# Reading the interface of a minibinder and a winged helix-turn-helix protein

The starting design is a helical minibinder of 91 residues, set against a winged helix-turn-helix domain-containing protein from Bacillota.

Starting design: SVDDMTEEEQKAFLRDQFEENPLLFGLFLAIVSSASADVRVAAAKRLLIELRKAAEYDGILEGDPDDQDWREFMAKKRILKRFLRKAKREQ

Target: MTINIMKKVVEVNGKEVQFTKKEYEIIELLATHPKQVFSKEQIFEMLWGLDSESTINTITEHIRRIRGKFSSRHFKFDFIKTVWGIGYKWQ

Backbone model:
């Protein structure tokens, strides 16, 4: 899997996988800090901002959509790990 | 499924699930390592409470039952209830 930061795309076996802007931003954040656990609050503050009308629950929804897109491409490996009660990390 | 796992496989699964959350991991270690059945009962009861709190924080309880995090939550819950019942019999 390759993340092209200049194009803001994710490629798998040379094929682009389509993510929304926010989905890509989450992938980029986690993948560029692969040992760091980010809480939902941290992800929300960094990518949505404190004055957004969305809530931190939108993070859970976005993670599910990202995982669903990888699964629909027949990936067996889950690149995002849930660290229970804390947040998410890239793996 | 949980029914097909040996006790050692169940412990390994729980270790992987909890090892990055210090509170949950400490409770897990008490469940699997304490010589005191009273300690194992108390730790299992507390860990079930903390697991539910973590599931609420992660947005799992209202999620899609086909979701990986939901399936893992249900597996953790079932295994912890088994360890709780075992520890209670040893009191």
């Amino acid at each position: 899997m390759t993340i092209n930061i200049m194009k803001k795309v994710v490629e798998v076996n040379g094929k682009e996988v389509q993510f929304t802007k926010k989905e890509y931003e989450i992938i980029e954040l986690l993948a560029t800090h692969p040992k760091q656990v980010f809480s939902k609050e941290q992800i929300f503050e960094m990518l949505w901002g404190l004055d957004s009308e969305s809530t931190i629950n939108t993070i859970t929804e976005h993670i599910r959509r990202i995982r669903g897109k990888f699964s629909s491409r027949h990936f067996k490996f889950d690149f995002i790990k849930t660290v229970w009660g804390i947040g998410y990390k890239w793996q | 499924s949980v029914d097909d796992m040996t006790e050692e496989e169940q412990k390994a699964f729980l270790r992987d699930q909890f090892e990055e959350n210090p509170l949950l991991f400490g409770l897990f270690l008490a469940i699997v390592s304490s010589a005191s059945a009273d300690v194992r009962v108390a730790a299992a009861k507390r860990l079930l409470i903390e697991l539910r709190k973590a599931a609420e924080y992660d947005g799992i309880l209202e999620g899609d039952p086909d979701d990986q995090d939901w399936r893992e939550f249900m597996a953790k819950k079932r295994i912890l209830k088994r360890f709780l019942r075992k520890a209670k019999r040893e009191q």

All structures and outcomes here come from computation, with no binding measured.

The binder gathers Gln17, Asn21, Leu24, Ala54, Ile60, Asp69, Phe73 and Lys76 around the target's loop residue Trp84. Its Asp16 and Glu20 form salt bridges with lysines on the target's strands, and its Tyr57 lies against target Lys40, Glu41, Gly85 and Ile86.

Each mutant is made from the baseline, the best design so far, and compared with it. Mutated residues always belong to the binder, and the partners they touch to the target.

## Phenylalanine in place of Leu51, arginine in place of Asp58

True or false: this mutant is predicted to bind less tightly than the baseline.

Result: True, so both mutations are dropped. In helix 3, Leu51 has no steady partner, while Asp58 hydrogen-bonds with target Thr60 and Gly85. The mutant cannot be placed reliably, leaving its contacts and the cause uncertain.

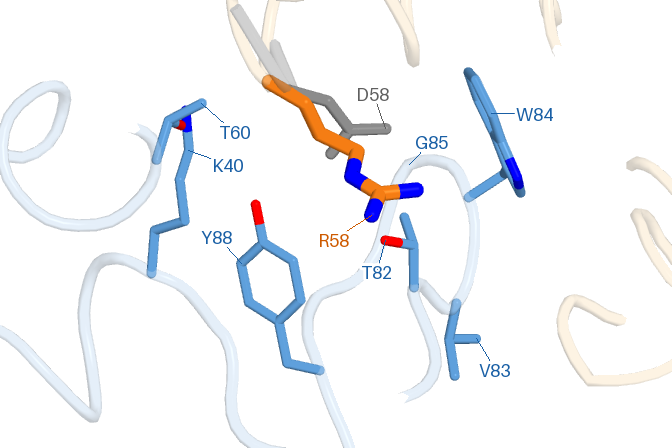
Arginine in place of Asp58, laid onto the earlier pose near target Lys40, Thr60 and Trp84, with the old side chain gray, the new orange and target residues blue. Each close-up shows one of several predicted models, with close polar atoms joined by dashes; the text goes by what most predictions agree on, which may be fewer bonds.

## Isoleucine in place of Pro22, serine in place of Gly63

Would this pair likely compromise the binder's modelled hold?

Result: Unlikely; the hold stays about the same, and the baseline stands. Position 22 in helix 2 loses a faint contact with target Ile86. Loop residue Ser63 hydrogen-bonds to target Arg64, which glycine only grazes, without a net benefit.

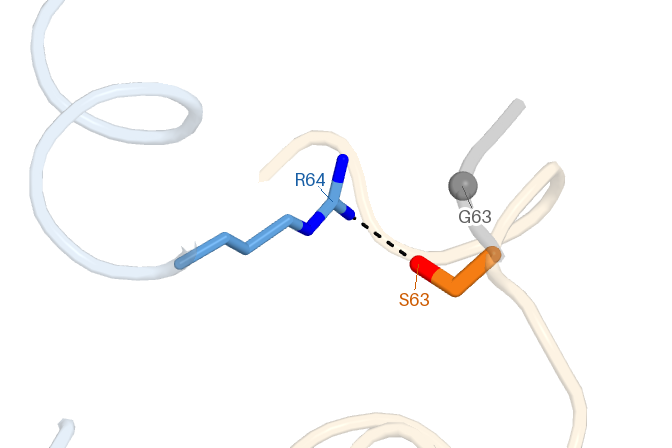
Serine in place of Gly63, beside target Arg64.

## Lysine in place of Tyr57, glutamate in place of Asp58

Do these mutations improve predicted binding?

Result: No, it stays about level, and neither is kept. Of the tyrosine's many contacts from helix 3, Lys57 retains only the backbone hydrogen bond to target Lys40. Glu58 trades the bonds with Thr60 and Gly85 for packing and a salt bridge with Lys40, which may compensate.

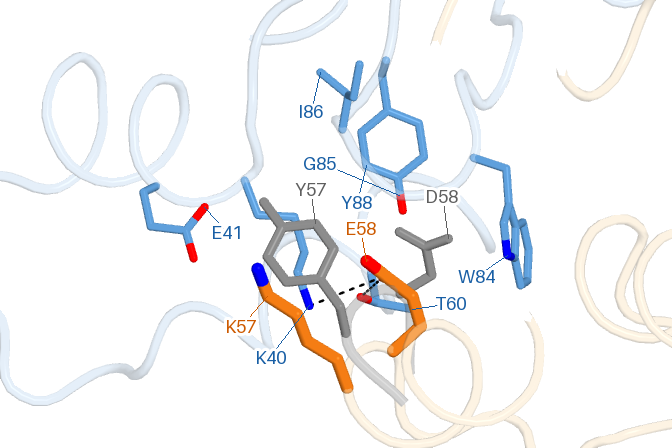
Lysine in place of Tyr57 and glutamate in place of Asp58, near target Lys40, Glu41 and Thr60.

## Tryptophan in place of Glu20

How does predicted binding shift, if at all?

Result: It hardly shifts, so Glu20 stays. This loop position gives up salt bridges with target Lys81 and Lys89, and the ring lies against both lysines and Val83. Lysine's long hydrocarbon stem plausibly lets packing substitute for charge pairing.

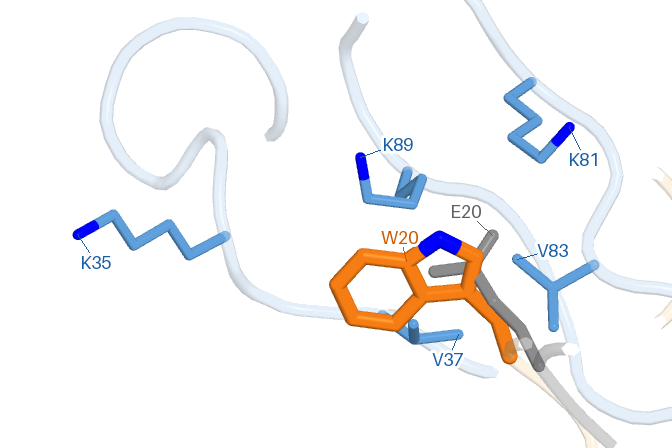
Tryptophan in place of Glu20, among target Lys81, Val83 and Lys89.

## Leucine in place of Tyr57

True or false: this mutant is expected to bind less tightly.

Result: False; predicted binding tightens, and this becomes the baseline. Leu57 abandons the tyrosine's contacts and merely brushes target Asn57, which cannot explain a gain. Rearrangement nearby might: binder Leu51 now rests on Trp84, and binder Asp58 swaps its bonds with Thr60 and Gly85 for a salt bridge with Lys40.

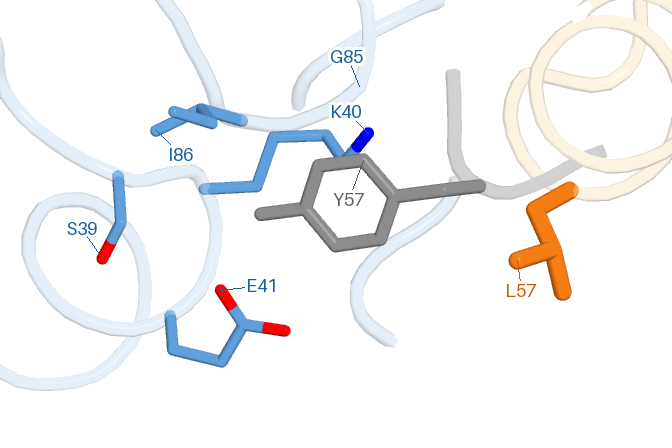
Leucine in place of Tyr57, near target Lys40, Glu41 and Ile86.

## Methionine in place of Asp58

Is this mutation likely to loosen the modelled hold?

Result: No, the hold is much the same, and the baseline remains. Asp58 pairs with target Lys40 and bonds through its backbone to Arg64. Met58 instead bonds through its backbone to Thr60 and nestles against Thr82, Trp84 and Tyr88, apparently an even trade of charge for packing.

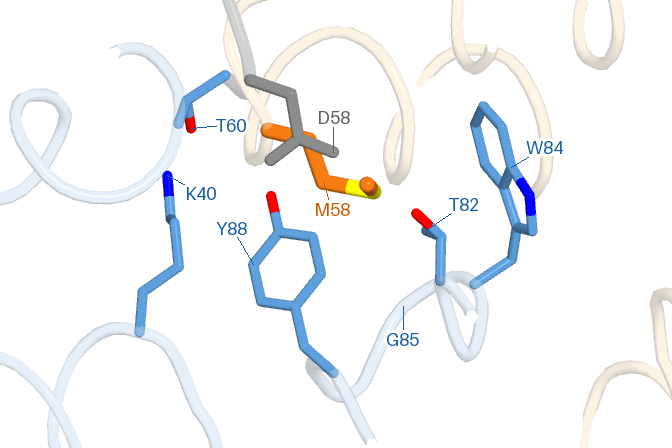
Methionine in place of Asp58, near target Lys40, Thr82, Trp84 and Tyr88.

## Phenylalanine in place of Ala55

Does this mutation raise predicted affinity?

Result: No, it lowers it, and Ala55 stays. Either side chain only skims target Trp84 from helix 3, so the bulk adds no packing. Binder Gly59 loses its bond to Arg64 while binder residues 57 and 58 gain backbone bonds, leaving no clear explanation.

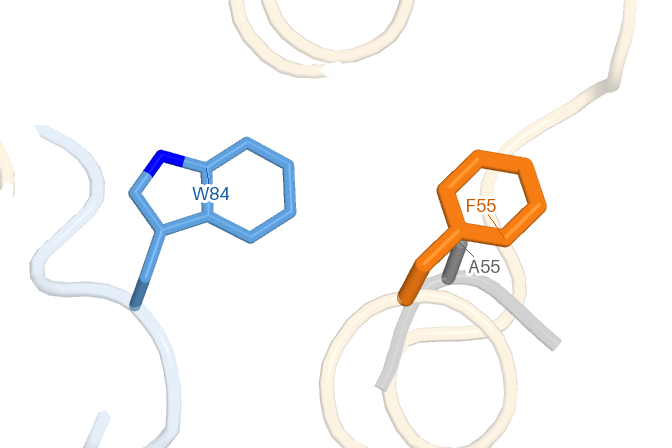
Phenylalanine in place of Ala55, beside target Trp84.

## Methionine in place of Gln17, threonine in place of Asp69

Which way, if any, does predicted binding move?

Result: Sharply downward, and the pair is discarded. Gln17 in helix 1 only grazes target Trp84 here, but Asp69 in helix 4 forms a salt bridge with Arg67 and a hydrogen bond with Thr82. Losing that charge is a plausible cause, though the mutations are not separated and no dependable pose emerges.

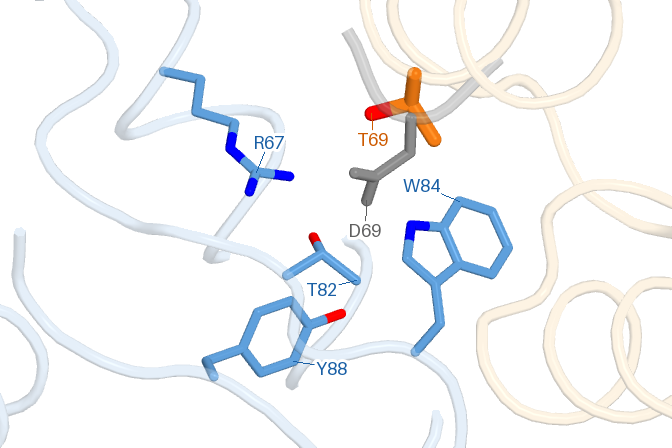
Threonine in place of Asp69, with target Arg67, Thr82 and Trp84.

## Proline in place of Glu20, valine in place of Leu57

True or false: modelled binding is weaker than the baseline's.

Result: True, and neither is kept. Pro20 still touches target Val83 but loses both lysine salt bridges, without tryptophan's reach to pack there instead. Val57 only brushes Lys40 and Asn57. Either mutation could contribute.

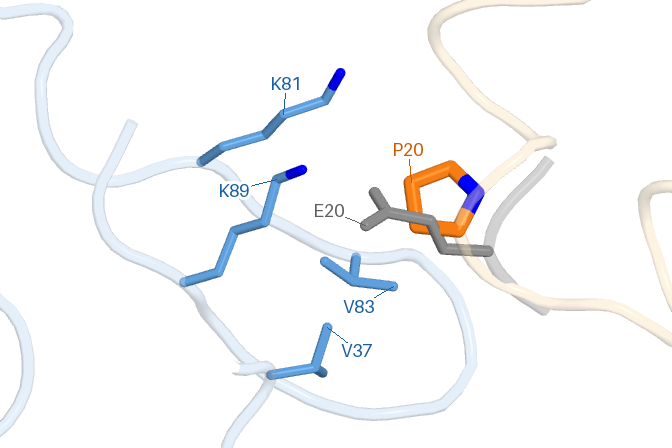
Proline in place of Glu20, near target Lys81, Val83 and Lys89.

## Methionine in place of Asp58, proline in place of Leu61, glutamine in place of Glu72

Would these mutations likely weaken the predicted hold?

Result: Unlikely; it tightens, and all three enter the baseline. Met58 exchanges the salt bridge with target Lys40 for packing against Thr82, Gly85, Gly87 and Tyr88. Positions 61 and 72 previously lack steady partners; now Pro61 in the loop rests on Arg64, and Gln72 in helix 4 grazes Trp84. Methionine alone makes little difference, so the gain seems to need at least one companion.

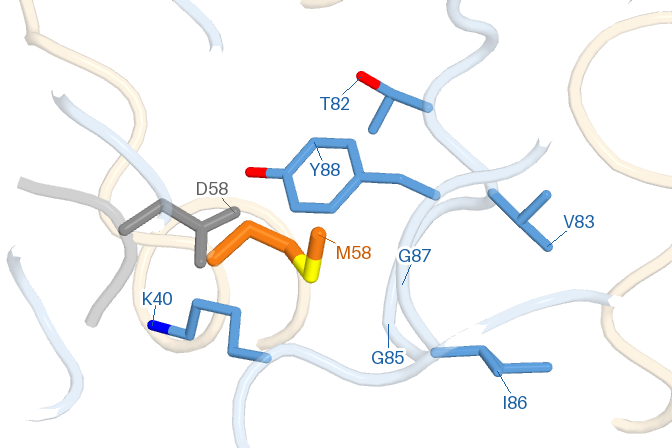
Methionine in place of Asp58, near target Thr82, Gly85, Gly87 and Tyr88.

## Threonine in place of Leu51

Is this mutant predicted to bind better?

Result: No, about equally, so Leu51 stays. Leucine packs against target Trp84, whereas the smaller, more polar threonine scarcely reaches it. That contact appears dispensable.

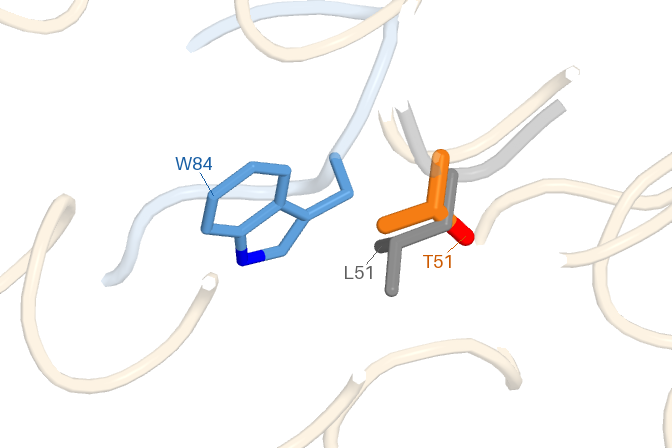
Threonine in place of Leu51, beside target Trp84.

## Tyrosine in place of Glu20, valine in place of Gln72

What happens to predicted binding?

Result: It falls steeply, and the baseline stands. The baseline has Glu20's two lysine salt bridges and Gln72's light touch on target Trp84; the mutant has no trustworthy pose. Since tryptophan is tolerated at position 20 earlier, an aromatic ring there is not a sufficient explanation.

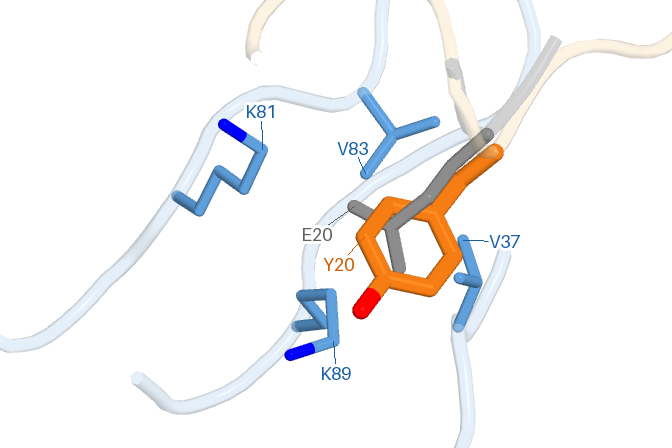
Tyrosine in place of Glu20, with target Lys81, Val83 and Lys89.

## Leucine in place of Glu20, lysine in place of Leu51

True or false: this pair lowers predicted affinity.

Result: True, so both are dropped. Leu20 replaces salt bridges with packing on target Lys81, Val83 and Lys89, and Lys51 largely loses contact with Trp84. Binder Gln68 also lets go of Asp78. Similar losses at positions 20 and 51 are tolerated singly, so the costs may accumulate.

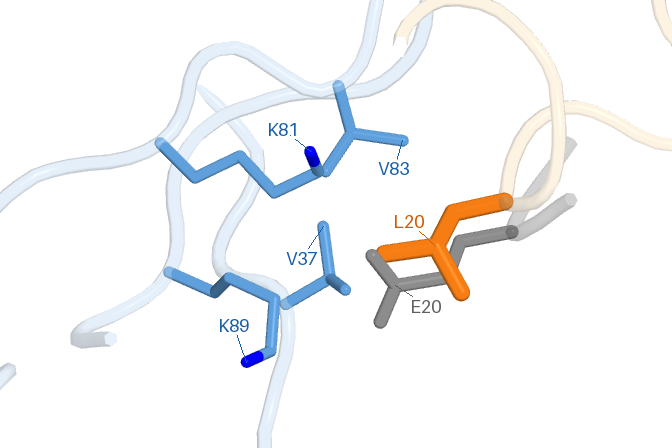
Leucine in place of Glu20, among target Lys81, Val83 and Lys89.

## Tyrosine in place of Leu57, isoleucine in place of Lys76

Would this pair likely compromise the modelled hold?

Result: Unlikely; it tightens greatly, giving a new baseline. Tyr57 keeps leucine's backbone bond to target Lys40, adds packing on Lys40, Gly85 and Ile86, and hydrogen-bonds to Glu41. In helix 4, Ile76 packs on Trp84 as lysine does, but offers a wholly nonpolar side chain. Neither earns sole credit, particularly as removing Tyr57 helps in the starting design.

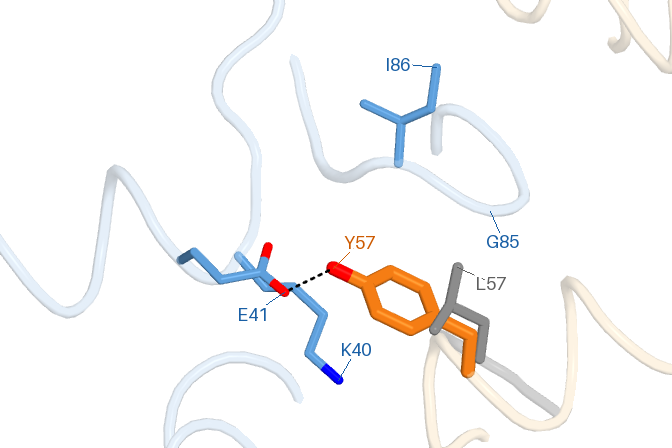
Tyrosine in place of Leu57, with target Lys40, Glu41, Gly85 and Ile86.

## Arginine in place of Glu20

Does this mutation strengthen predicted binding?

Result: No, it is roughly unchanged, and Glu20 remains. Arginine forfeits both salt bridges and brings positive charge near target Lys89. It still packs on Val37 and Val83, and adds packing on Lys89 and a hydrogen bond to the Lys35 backbone, perhaps offsetting the repulsion.

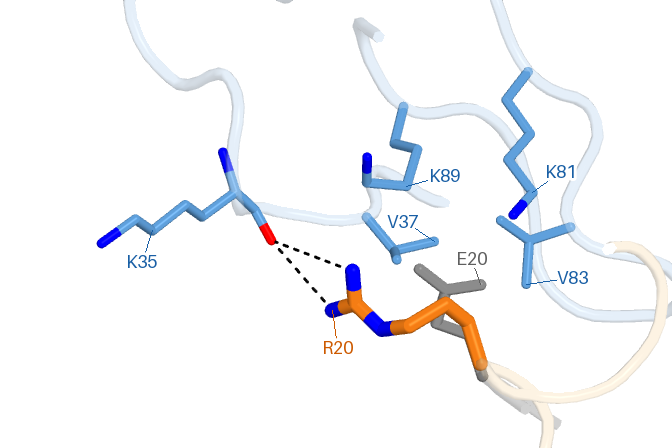
Arginine in place of Glu20, near target Lys35, Val37, Val83 and Lys89.

## Tyrosine in place of Met58, lysine in place of Gln68, threonine in place of Ile76

How does modelled binding respond?

Result: It declines, and none is kept. Tyr58 fills much of methionine's site and bonds to the backbone of target Val83 and Gly87, but binder Tyr57 leaves Gly85 and Ile86. Lys68 in helix 4 trades Arg67 packing and an Asp78 hydrogen bond for an Asp78 salt bridge. Thr76 loses Trp84. The lost packing may outweigh the new polar contacts.

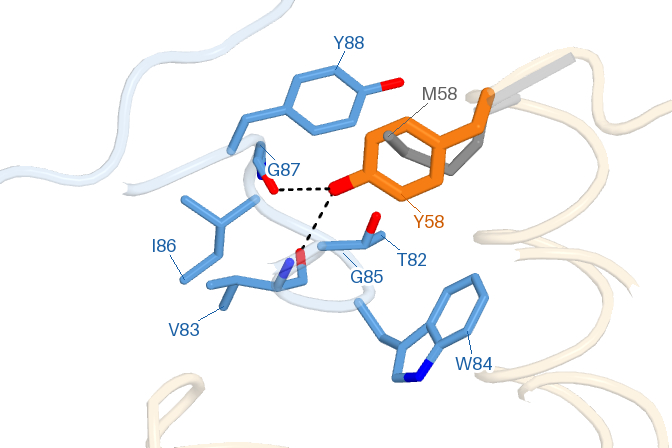
Tyrosine in place of Met58, near target Val83, Trp84, Gly87 and Tyr88.

## Phenylalanine in place of Ala55, glutamate in place of Gln68

True or false: this mutant is predicted to bind less tightly.

Result: False; it roughly matches the baseline, which stays. Phe55 now packs against target Trp84, unlike in its earlier setting, while Glu68 loses glutamine's contacts with Arg67 and the acidic Asp78. The two effects may cancel.

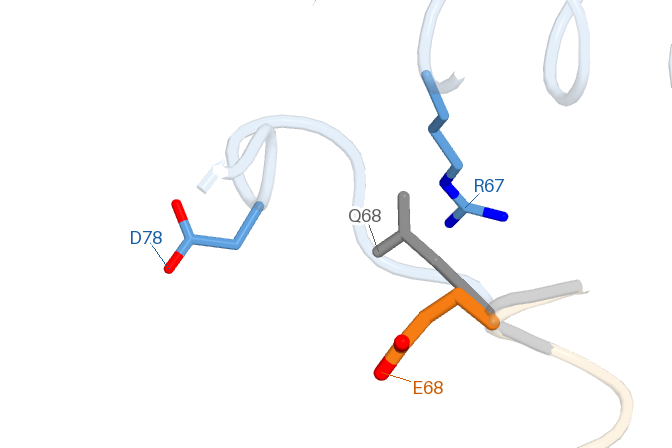
Glutamate in place of Gln68, near target Arg67 and Asp78.

## Asparagine in place of Glu20, glutamate in place of Asp69

Are these mutations likely to weaken the predicted hold?

Result: No, it stays similar, and the baseline is retained. Asn20 keeps the packing on target Val37 and Val83, with a hydrogen bond to Lys81 replacing the salt bridges. Glu69 preserves the bonds to Arg67 and Thr82 and reaches Tyr88 instead of Trp84, suggesting that either acid suits this site.

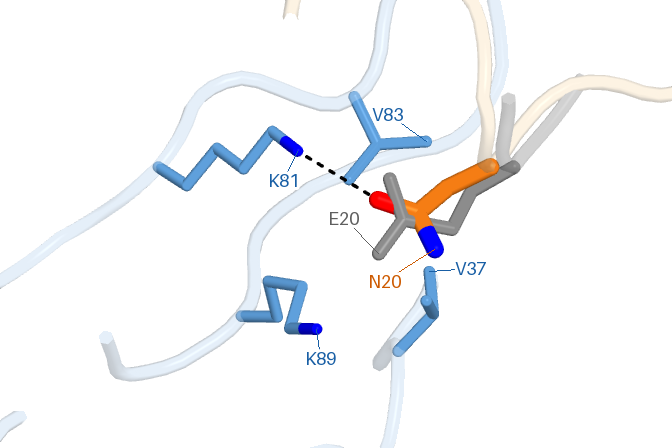
Asparagine in place of Glu20, near target Val37, Lys81 and Val83.

## Lysine in place of Leu24, valine in place of Ala55, phenylalanine in place of Ile76

Do these mutations increase predicted affinity?

Result: No, it drops sharply, and all are discarded. Lys24 in helix 2 and Phe76 still pack on target Trp84, and position 55 still grazes it. However, binder Asp16 and Glu19 lose salt bridges with Lys81, and binder Gln17 its bond to Trp84. Added charge or bulk around the tryptophan may displace helix 1, though no mutation is isolated.

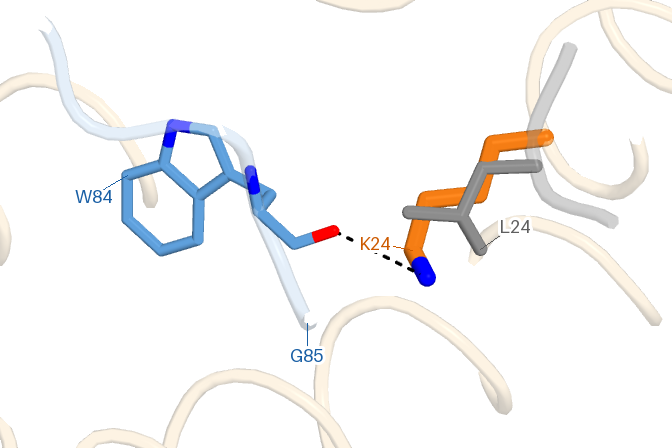
Lysine in place of Leu24, beside target Trp84 and Gly85.

## The best design and what the target favors

The best design carries Met58, Pro61, Gln72 and Ile76, with the original Tyr57 restored. Its interface is confidently modelled, and its predicted binding is far better than the starting design's.

Final design: SVDDMTEEEQKAFLRDQFEENPLLFGLFLAIVSSASADVRVAAAKRLLIELRKAAEYMGIPEGDPDDQDWRQFMAIKRILKRFLRKAKREQ

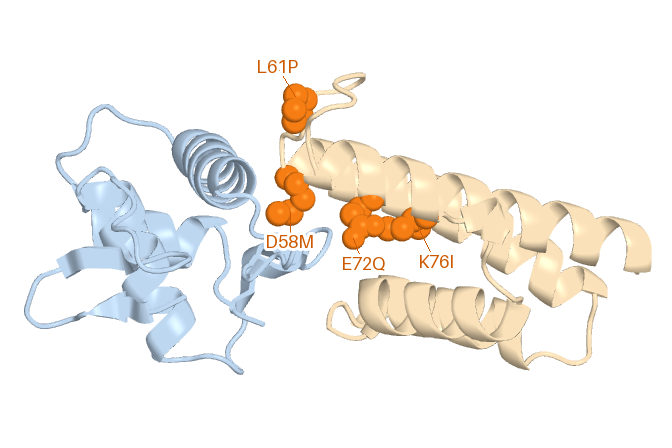
The whole final complex, with the target pale blue, the binder pale orange and side chains that differ from the start as orange spheres.

The predictions favor a largely nonpolar pocket around target Trp84, built from binder Leu24, Leu51, Ala54, Met58, Ile60, Phe73 and Ile76, with Gln17 and Asn21 supplying hydrogen bonds. Met58 also covers target Gly85, Gly87 and Tyr88. Tyr57 bridges target Lys40, Glu41 and Ile86, although its value appears to depend on the rest of the design.

Around this pocket, they favor an acid at binder position 69 facing target Arg67 and Thr82, and acids at 16 and 19 facing target Lys81. Position 20 accepts glutamate, tryptophan, arginine or asparagine, each touching target Val83 and at least one lysine.

They argue for caution with lysine at binder positions 24 and 51, threonine at 69 and 76, and arginine or tyrosine at 58, though each fares poorly only in combination. Extra bulk at position 55 brings no predicted gain in any mutant tried.